Antibody Fv variants against an HPt domain-containing protein

The target was an HPt domain-containing protein from Eubacteriales: MDDFERIFEAYGADYQVTLGRFMGNRKMYMKFLGMLFQDENLSKLGDALEQGDMTSAFEAAHTLKGVTGNMGLTPLYDAVCTIVEPLRTGEDREDYTKMYEDVCRQFKRAEKLRADLAEISE

The starting Fv, numbered sequentially along each chain, was: VH: QVQLVQSGAEVKKPGSSVKVSCKASGYTFTSYGISWVRQAPGQGLEYLGIIYPKLDMANYNEKFKGRVTITADKSTSTAYMELSSLRSEDTAVYYCARGEFSFSGPDYDLDVWGQGTMVTVSS VL: DVVMTQSPLSLPVTLGQPASISCRSSQSLQDSVFNLPLYWFQQRPGQSPRRLIYEASNRDSGVPDRFSGSGSGTDFTLKISRVEAEDVGVYYCMQGFMAPPTFGQGTKLEIK

Backbone model:
Amino acid sequence: MDDFERIFEAYGADYQVTLGRFMGNRKMYMKFLGMLFQDENLSKLGDALEQGDMTSAFEAAHTLKGVTGNMGLTPLYDAVCTIVEPLRTGEDREDYTKMYEDVCRQFKRAEKLRADLAEISE
Amino acid sequence: QVQLVQSGAEVKKPGSSVKVSCKASGYTFTSYGISWVRQAPGQGLEYLGIIYPKLDMANYNEKFKGRVTITADKSTSTAYMELSSLRSEDTAVYYCARGEFSFSGPDYDLDVWGQGTMVTVSS
Amino acid sequence: DVVMTQSPLSLPVTLGQPASISCRSSQSLQDSVFNLPLYWFQQRPGQSPRRLIYEASNRDSGVPDRFSGSGSGTDFTLKISRVEAEDVGVYYCMQGFMAPPTFGQGTKLEIK
């Protein structure tokens, strides 16, 4: 197990399954991972929740679920799933802000993962 | 509408190379990956590899790595597959097919196919 | 590589009767974080393959509702509720879970 795989697994993700989908191409994985952090759906989710727009919130969260799932970012994916489920049904909840803060925290963890992997991918 | 139009049939000698083109129209070329699949006469389908024009990156089935090169020209919306060191068992119809490219990672779906290009390798 | 095994390989069917094609993978295609990347293609005589079903059960646009896909894990099925003359051809399943994508051997459907 080299440093890339070790760092990826320590984050809480499954290296073999995730990189297997990219044909083992780490360079390609890093390109897709970088695109995640240029995506606007996290800010769209926050804006929609602030405005009480549950339809837009669900759409943004559902997109994040797909993206984070396909990138194998399990901790972030789980946090997104937690907020997606009540939004799917339009459930009236007081804790959406706390759920969103959890998603943001996991997003920062994933950004650190990207930075750590980038540093060793010379 | 959405189309993938491939170059014409080729007859090649063993040891030579062939380059097949796949011109896309009716959609945003960089929104999709282009895969290559072949079918030997009377046989099933075999995946060769894929290119993502937006990233200018390709991946190959390990079985063909070293012999296959897949490229794209965004200015002409055209993908290319080149197979080198041809053998008689490379005789097949070669297809290009597209799959949606997205931020969600690679997608090996094949939603629209080209018409196919027959490549015959004989001495 | 993931091996995809189809049965039957030859399927003669009386016009208007149902048809069923099985596809089995050598490993599970199910993952809690990914869509189910199982696809069905139809190849009519002399034509390119055409996508029928994506994500195991979703019909492509323009595919008649007599076609349906189902299954999970390692076992998948394509059903045609009432076979029509235009359904003659070879049907392939394909997995996109692990690289490289791999196809089943094909099932040749004929009207008897």

All structures and effects described here were predicted by computation, and none was measured in the laboratory.

The first candidate combined heavy-chain S104T with light-chain V33I. The serine, in CDR-H3, had touched target V67 and hydrogen-bonded to target N70, while the valine, in CDR-L1, lay against target Y77. The pair ranked about level with the starting Fv, which remained the working design. The threonine stayed on V67 and bonded to N70 through its backbone, and the isoleucine extended to target G69, G72 and T74 and made a backbone hydrogen bond to Y77. Heavy-chain F101 lost target M35, which may have offset the wider light-chain contact.

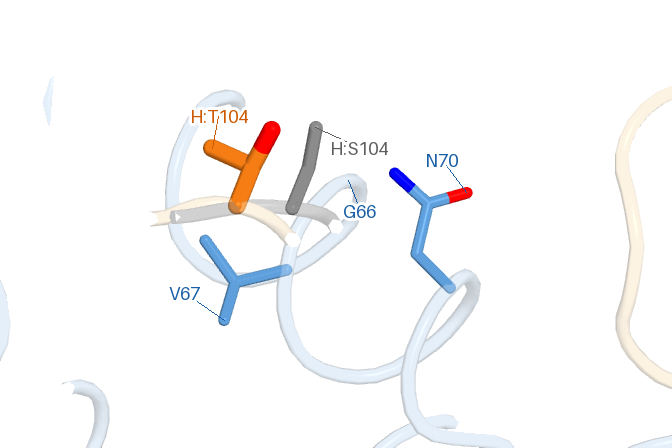
Heavy-chain S104T beside target G66, V67 and N70, with the old side chain in gray, the new one in orange and target residues in blue. Each close-up shows one of several predicted models, with close polar atoms joined by dashes; the discussion ignores those that don't recur across predictions.

Heavy-chain F101I replaced a CDR-H3 ring that rested on target F32 and M35. Predicted affinity hardly moved, and the substitution was not kept. Isoleucine held F32 but not M35, heavy-chain Y108 stopped packing against target R21, and light-chain S32 lost its bond to target Y77. A smaller hydrophobic side chain seemed sufficient as long as it covered F32.

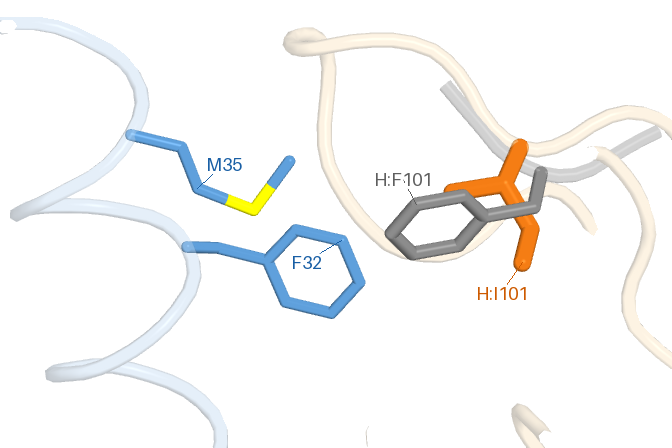
Heavy-chain F101I with target F32 and M35.

Heavy-chain S104H put an imidazole in place of the hydroxyl next to target V67 and N70. This candidate was neither a better nor a poorer predicted binder, so the serine stayed. Histidine retained both neighbours, added target G66 and bonded to N70 through its backbone. Together with the threonine result, this suggested that the position had room for larger side chains but gained little from them.

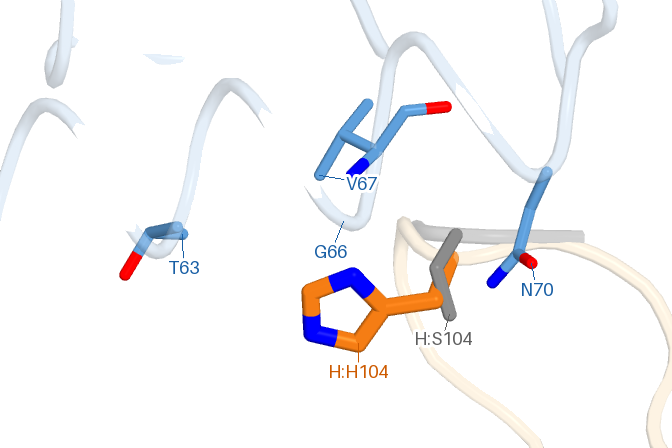
Heavy-chain S104H among target T63, G66, V67 and N70.

In CDR-H2, heavy-chain M57T shortened a side chain that lay across target K27, M28 and K31. The candidate ranked lower and was set aside. Its complex could not be modelled with confidence, so there were no new contacts to interpret. A short, branched threonine was probably less able than methionine to cover M28 and the aliphatic stems of the lysines.

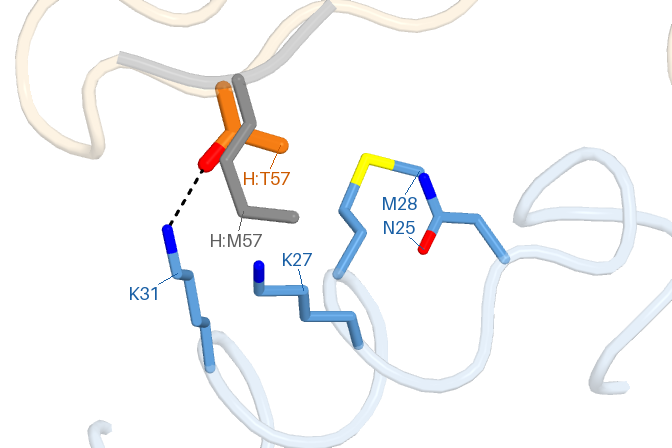
Heavy-chain M57T with target N25, K27, M28 and K31.

Heavy-chain D107L changed a CDR-H3 aspartate that had no consistent contact with the target. Predicted affinity rose, and this candidate became the working design. Leucine settled against target R21, F22 and N70. The loop's other contacts shifted too: heavy-chain F103 gained target F32 and a backbone hydrogen bond to N70, while heavy-chain S104 left target V67 and N70 for T63. The likely benefit was a nonpolar side chain that could bury itself against the F22 ring and the stem of R21, where a carboxylate would be costly to strip of water.

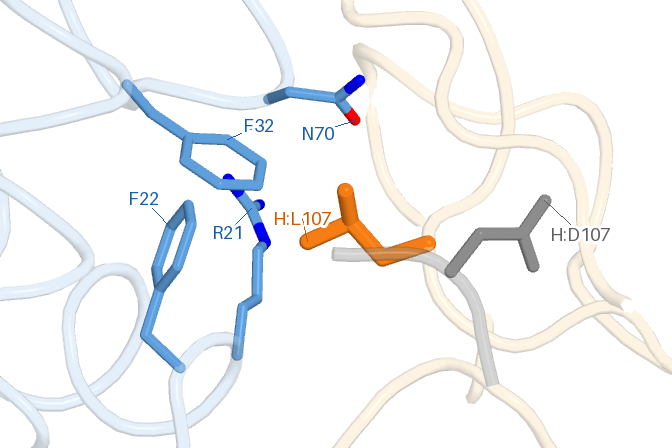
Heavy-chain D107L with target R21, F22, F32 and N70.

Heavy-chain M57T was then tried on this new background, where the methionine still spanned target K27, M28 and K31. The result was again a poorer predicted binder, and methionine was retained. Threonine touched M28 and hydrogen-bonded to K31 but no longer reached K27, and heavy-chain L107 lost target N70. The polar bond apparently did not repay the lost packing.

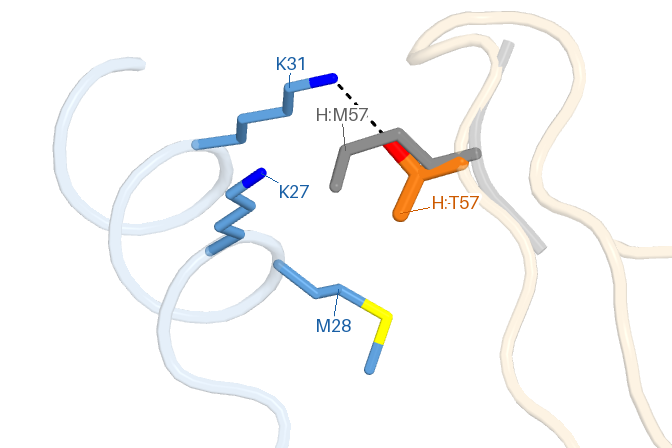
Heavy-chain M57T next to target K27, M28 and K31.

Light-chain F34Y added a hydroxyl to a CDR-L1 ring that, in the working design, touched target N70. The ranking was essentially unchanged, and the substitution was not carried forward. Tyrosine kept that contact and added a hydrogen bond to N70, while heavy-chain Y108 lost its packing against target R21. The new bond may have done little more than replace one to water.

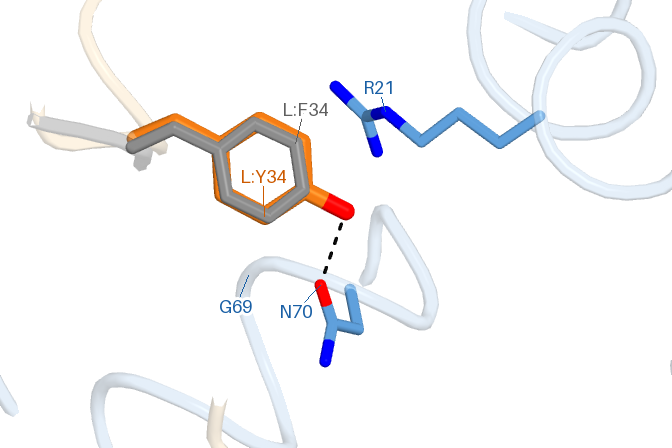
Light-chain F34Y with target R21, G69 and N70.

Light-chain M98L altered the CDR-L3 residue lying over target G20. Predicted affinity held steady, and the working design stayed as it was. Leucine only grazed target V17 and G20, which suggested that close side-chain packing at this spot contributed little.

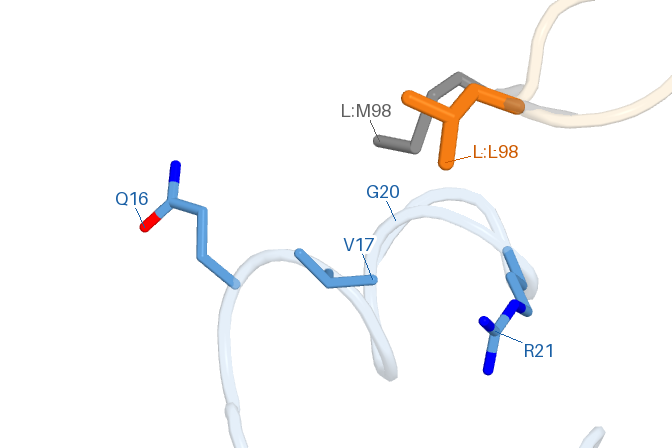
Light-chain M98L near target Q16, V17, G20 and R21.

Heavy-chain F103L exchanged a CDR-H3 phenylalanine that contacted target F32, M35 and V67 and bonded through its backbone to target N70. This was a better predicted binder and became the working design, now carrying heavy-chain L103 and L107. Leucine had the same partners and the same hydrogen bond, so the contacts did not explain the gain. It may simply have fitted the hydrophobic patch between the target helices with less strain.

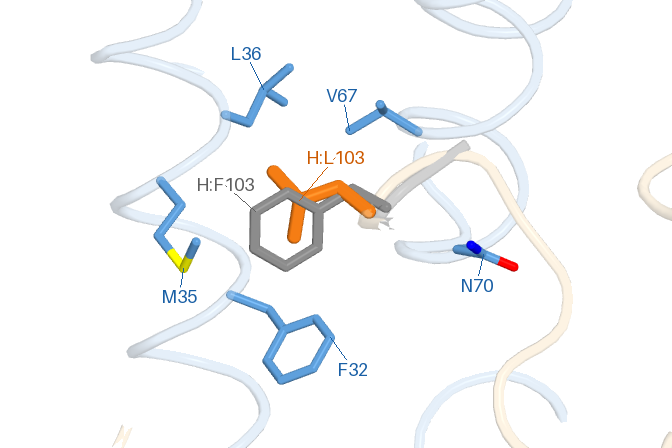
Heavy-chain F103L among target F32, M35, L36, V67 and N70.

Heavy-chain Y108N replaced the CDR-H3 tyrosine that hydrogen-bonded to the backbone of target R21 and leaned on target M23. Predicted affinity fell sharply, and the tyrosine was kept. Asparagine made no lasting contact, and heavy-chain S104 lost target T63. The ring probably both covered M23 and held the hydroxyl within reach of the target backbone, and a short amide could do neither.

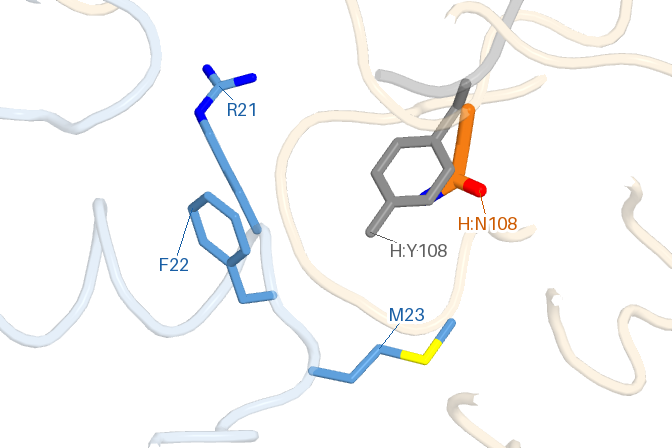
Heavy-chain Y108N with target R21, F22 and M23.

The next candidate paired heavy-chain F101S with heavy-chain Y108R, changing the ring on target F32 and M35 and the ring on target R21 and M23. It ranked far lower and was dropped. Neither new residue engaged the target steadily. Heavy-chain L103 lost its bond to target N70 and heavy-chain S104 left target T63 and G66, although heavy-chain K54 picked up target M35 and light-chain F97 picked up target V17. The damage could not be divided between the substitutions, but given Y108N, losing the tyrosine was a plausible part of it.

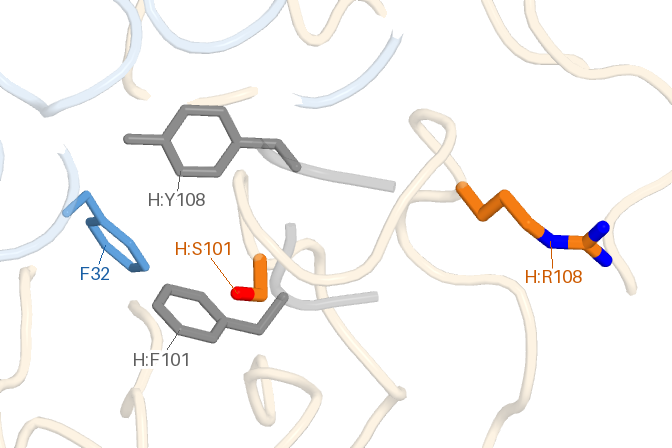
Heavy-chain Y108R and F101S with target F32, the old binder overlaid on the new pose.

Light-chain F34A and A99G were made together. The phenylalanine in CDR-L1 now touched target R21 and N70, and the alanine in CDR-L3 touched target M23 and shared a backbone-to-backbone hydrogen bond with target G20. Predicted affinity rose by a large margin, and both substitutions entered the working design. Light-chain A34 contacted target H62, G99 preserved the bond to G20, and the adjacent light-chain P100 took over the contact with M23. Heavy-chain L55 gained target M35, while light-chain V33 left target G69 and Y77. Removing bulk may have let the light-chain loops sit more comfortably, though neither substitution was tested alone.

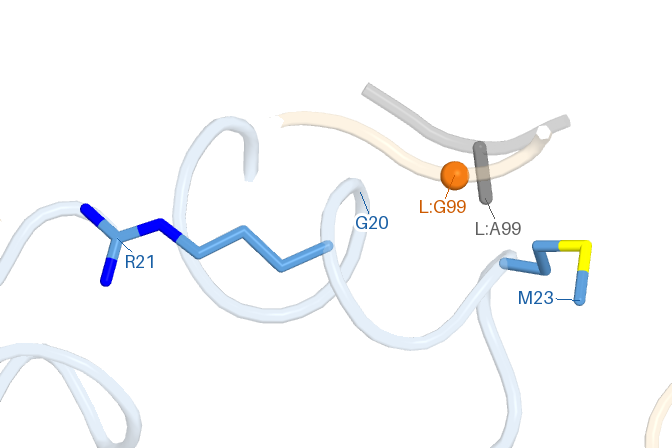
Light-chain A99G beside target G20, R21 and M23.

Light-chain P100K replaced the proline that now rested on target M23. The candidate ranked lower, and proline stayed. Lysine still touched M23, as did heavy-chain framework residue Y47, and light-chain V33 regained target G69, but light-chain M98 came off target G20. These exchanges did not clearly account for the drop. Proline's rigidity may have helped to shape a loop that had a flexible glycine immediately before it.

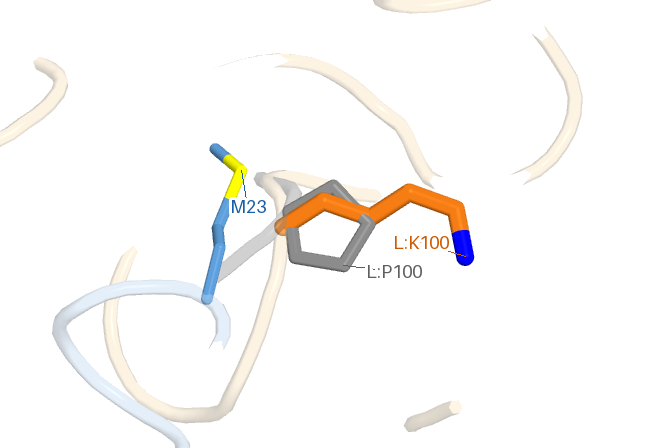
Light-chain P100K with target M23.

Heavy-chain L55Y enlarged a CDR-H2 residue in contact with target K31, F32 and M35. It was a comparable predicted binder and was not adopted. Tyrosine met the same residues, while heavy-chain F101 lost target M35 and light-chain M98 lost target V17. The site appeared to accept a ring, but leucine probably covered it well enough already.

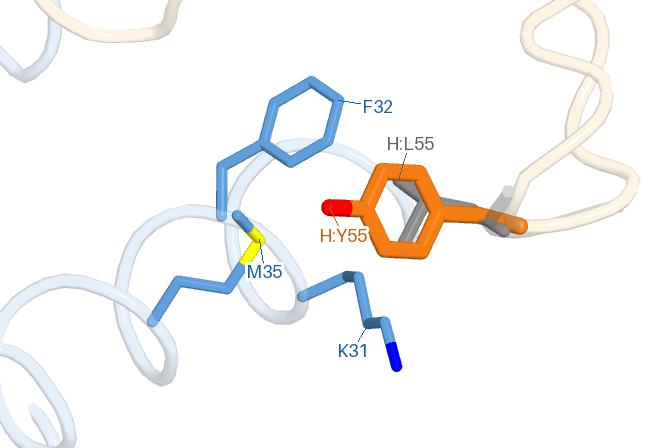
Heavy-chain L55Y against target K31, F32 and M35.

Heavy-chain M57W was combined with light-chain A34Q, replacing the methionine on target K27, M28 and K31 and the alanine on target H62. Predicted affinity fell, and neither substitution was kept. Tryptophan retained the methionine's partners, whereas glutamine found no stable contact. In the light chain, D31 formed a salt bridge with target R21, S32 made a backbone bond to target Y77, and V33 touched target G69. The cost could have come from the bulky indole, from the longer polar residue in CDR-L1, or from both.

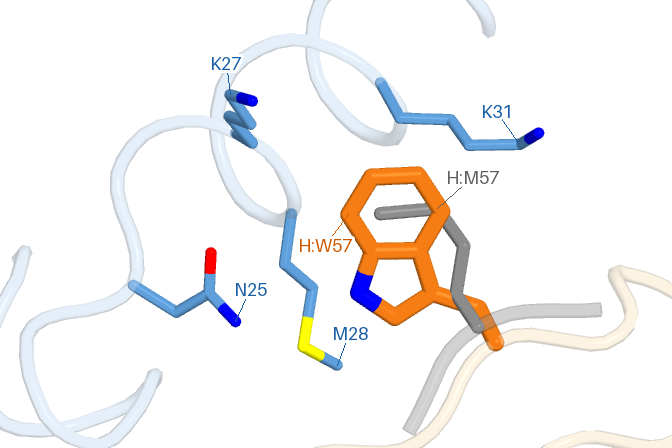
Heavy-chain M57W with target N25, K27, M28 and K31.

The best design overall carried heavy-chain F103L and D107L with light-chain F34A and A99G. It ranked far higher than the starting Fv, and its interface was predicted with confidence.

Its sequence was: VH: QVQLVQSGAEVKKPGSSVKVSCKASGYTFTSYGISWVRQAPGQGLEYLGIIYPKLDMANYNEKFKGRVTITADKSTSTAYMELSSLRSEDTAVYYCARGEFSLSGPLYDLDVWGQGTMVTVSS VL: DVVMTQSPLSLPVTLGQPASISCRSSQSLQDSVANLPLYWFQQRPGQSPRRLIYEASNRDSGVPDRFSGSGSGTDFTLKISRVEAEDVGVYYCMQGFMGPPTFGQGTKLEIK

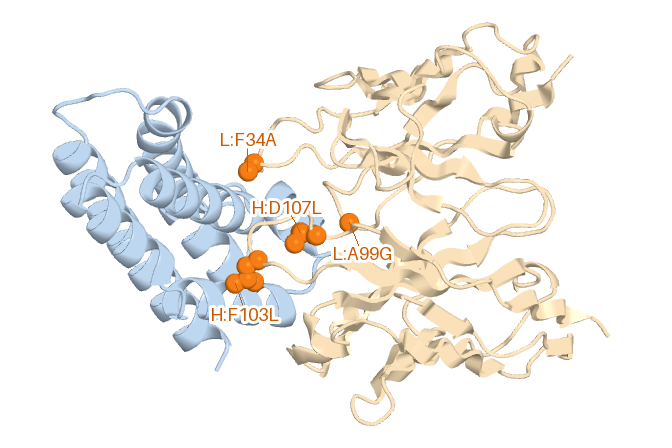
The whole final complex, with the target in pale blue, the binder in pale orange and the side chains that differ from the start as orange spheres.

Against this target, the predictions favored a largely hydrophobic CDR-H3 supported by hydrogen bonds involving backbone atoms. In the heavy chain, that meant leucine at 107 against target R21, F22 and N70, leucine rather than phenylalanine at 103 against target F32, M35 and V67, and tyrosine at 108 to cover target M23 and bond to the R21 backbone. Heavy-chain 101 accepted phenylalanine or isoleucine, 55 accepted leucine or tyrosine, and 104 tolerated several polar residues. Methionine was preferred at heavy-chain 57, along target K27, M28 and K31. Heavy-chain N59 hydrogen-bonded to target F22 and N25 but was never varied.

In the light chain, the predictions favored small residues at 34 and 99, taken as a pair, with the backbone bond to target G20 intact and proline at 100 against target M23. They disfavored lysine at light-chain 100, threonine at heavy-chain 57, heavy-chain W57 combined with light-chain Q34 and, most strongly, candidates that gave up heavy-chain Y108. Extra hydrogen bonds or broader contact did not by themselves raise predicted affinity.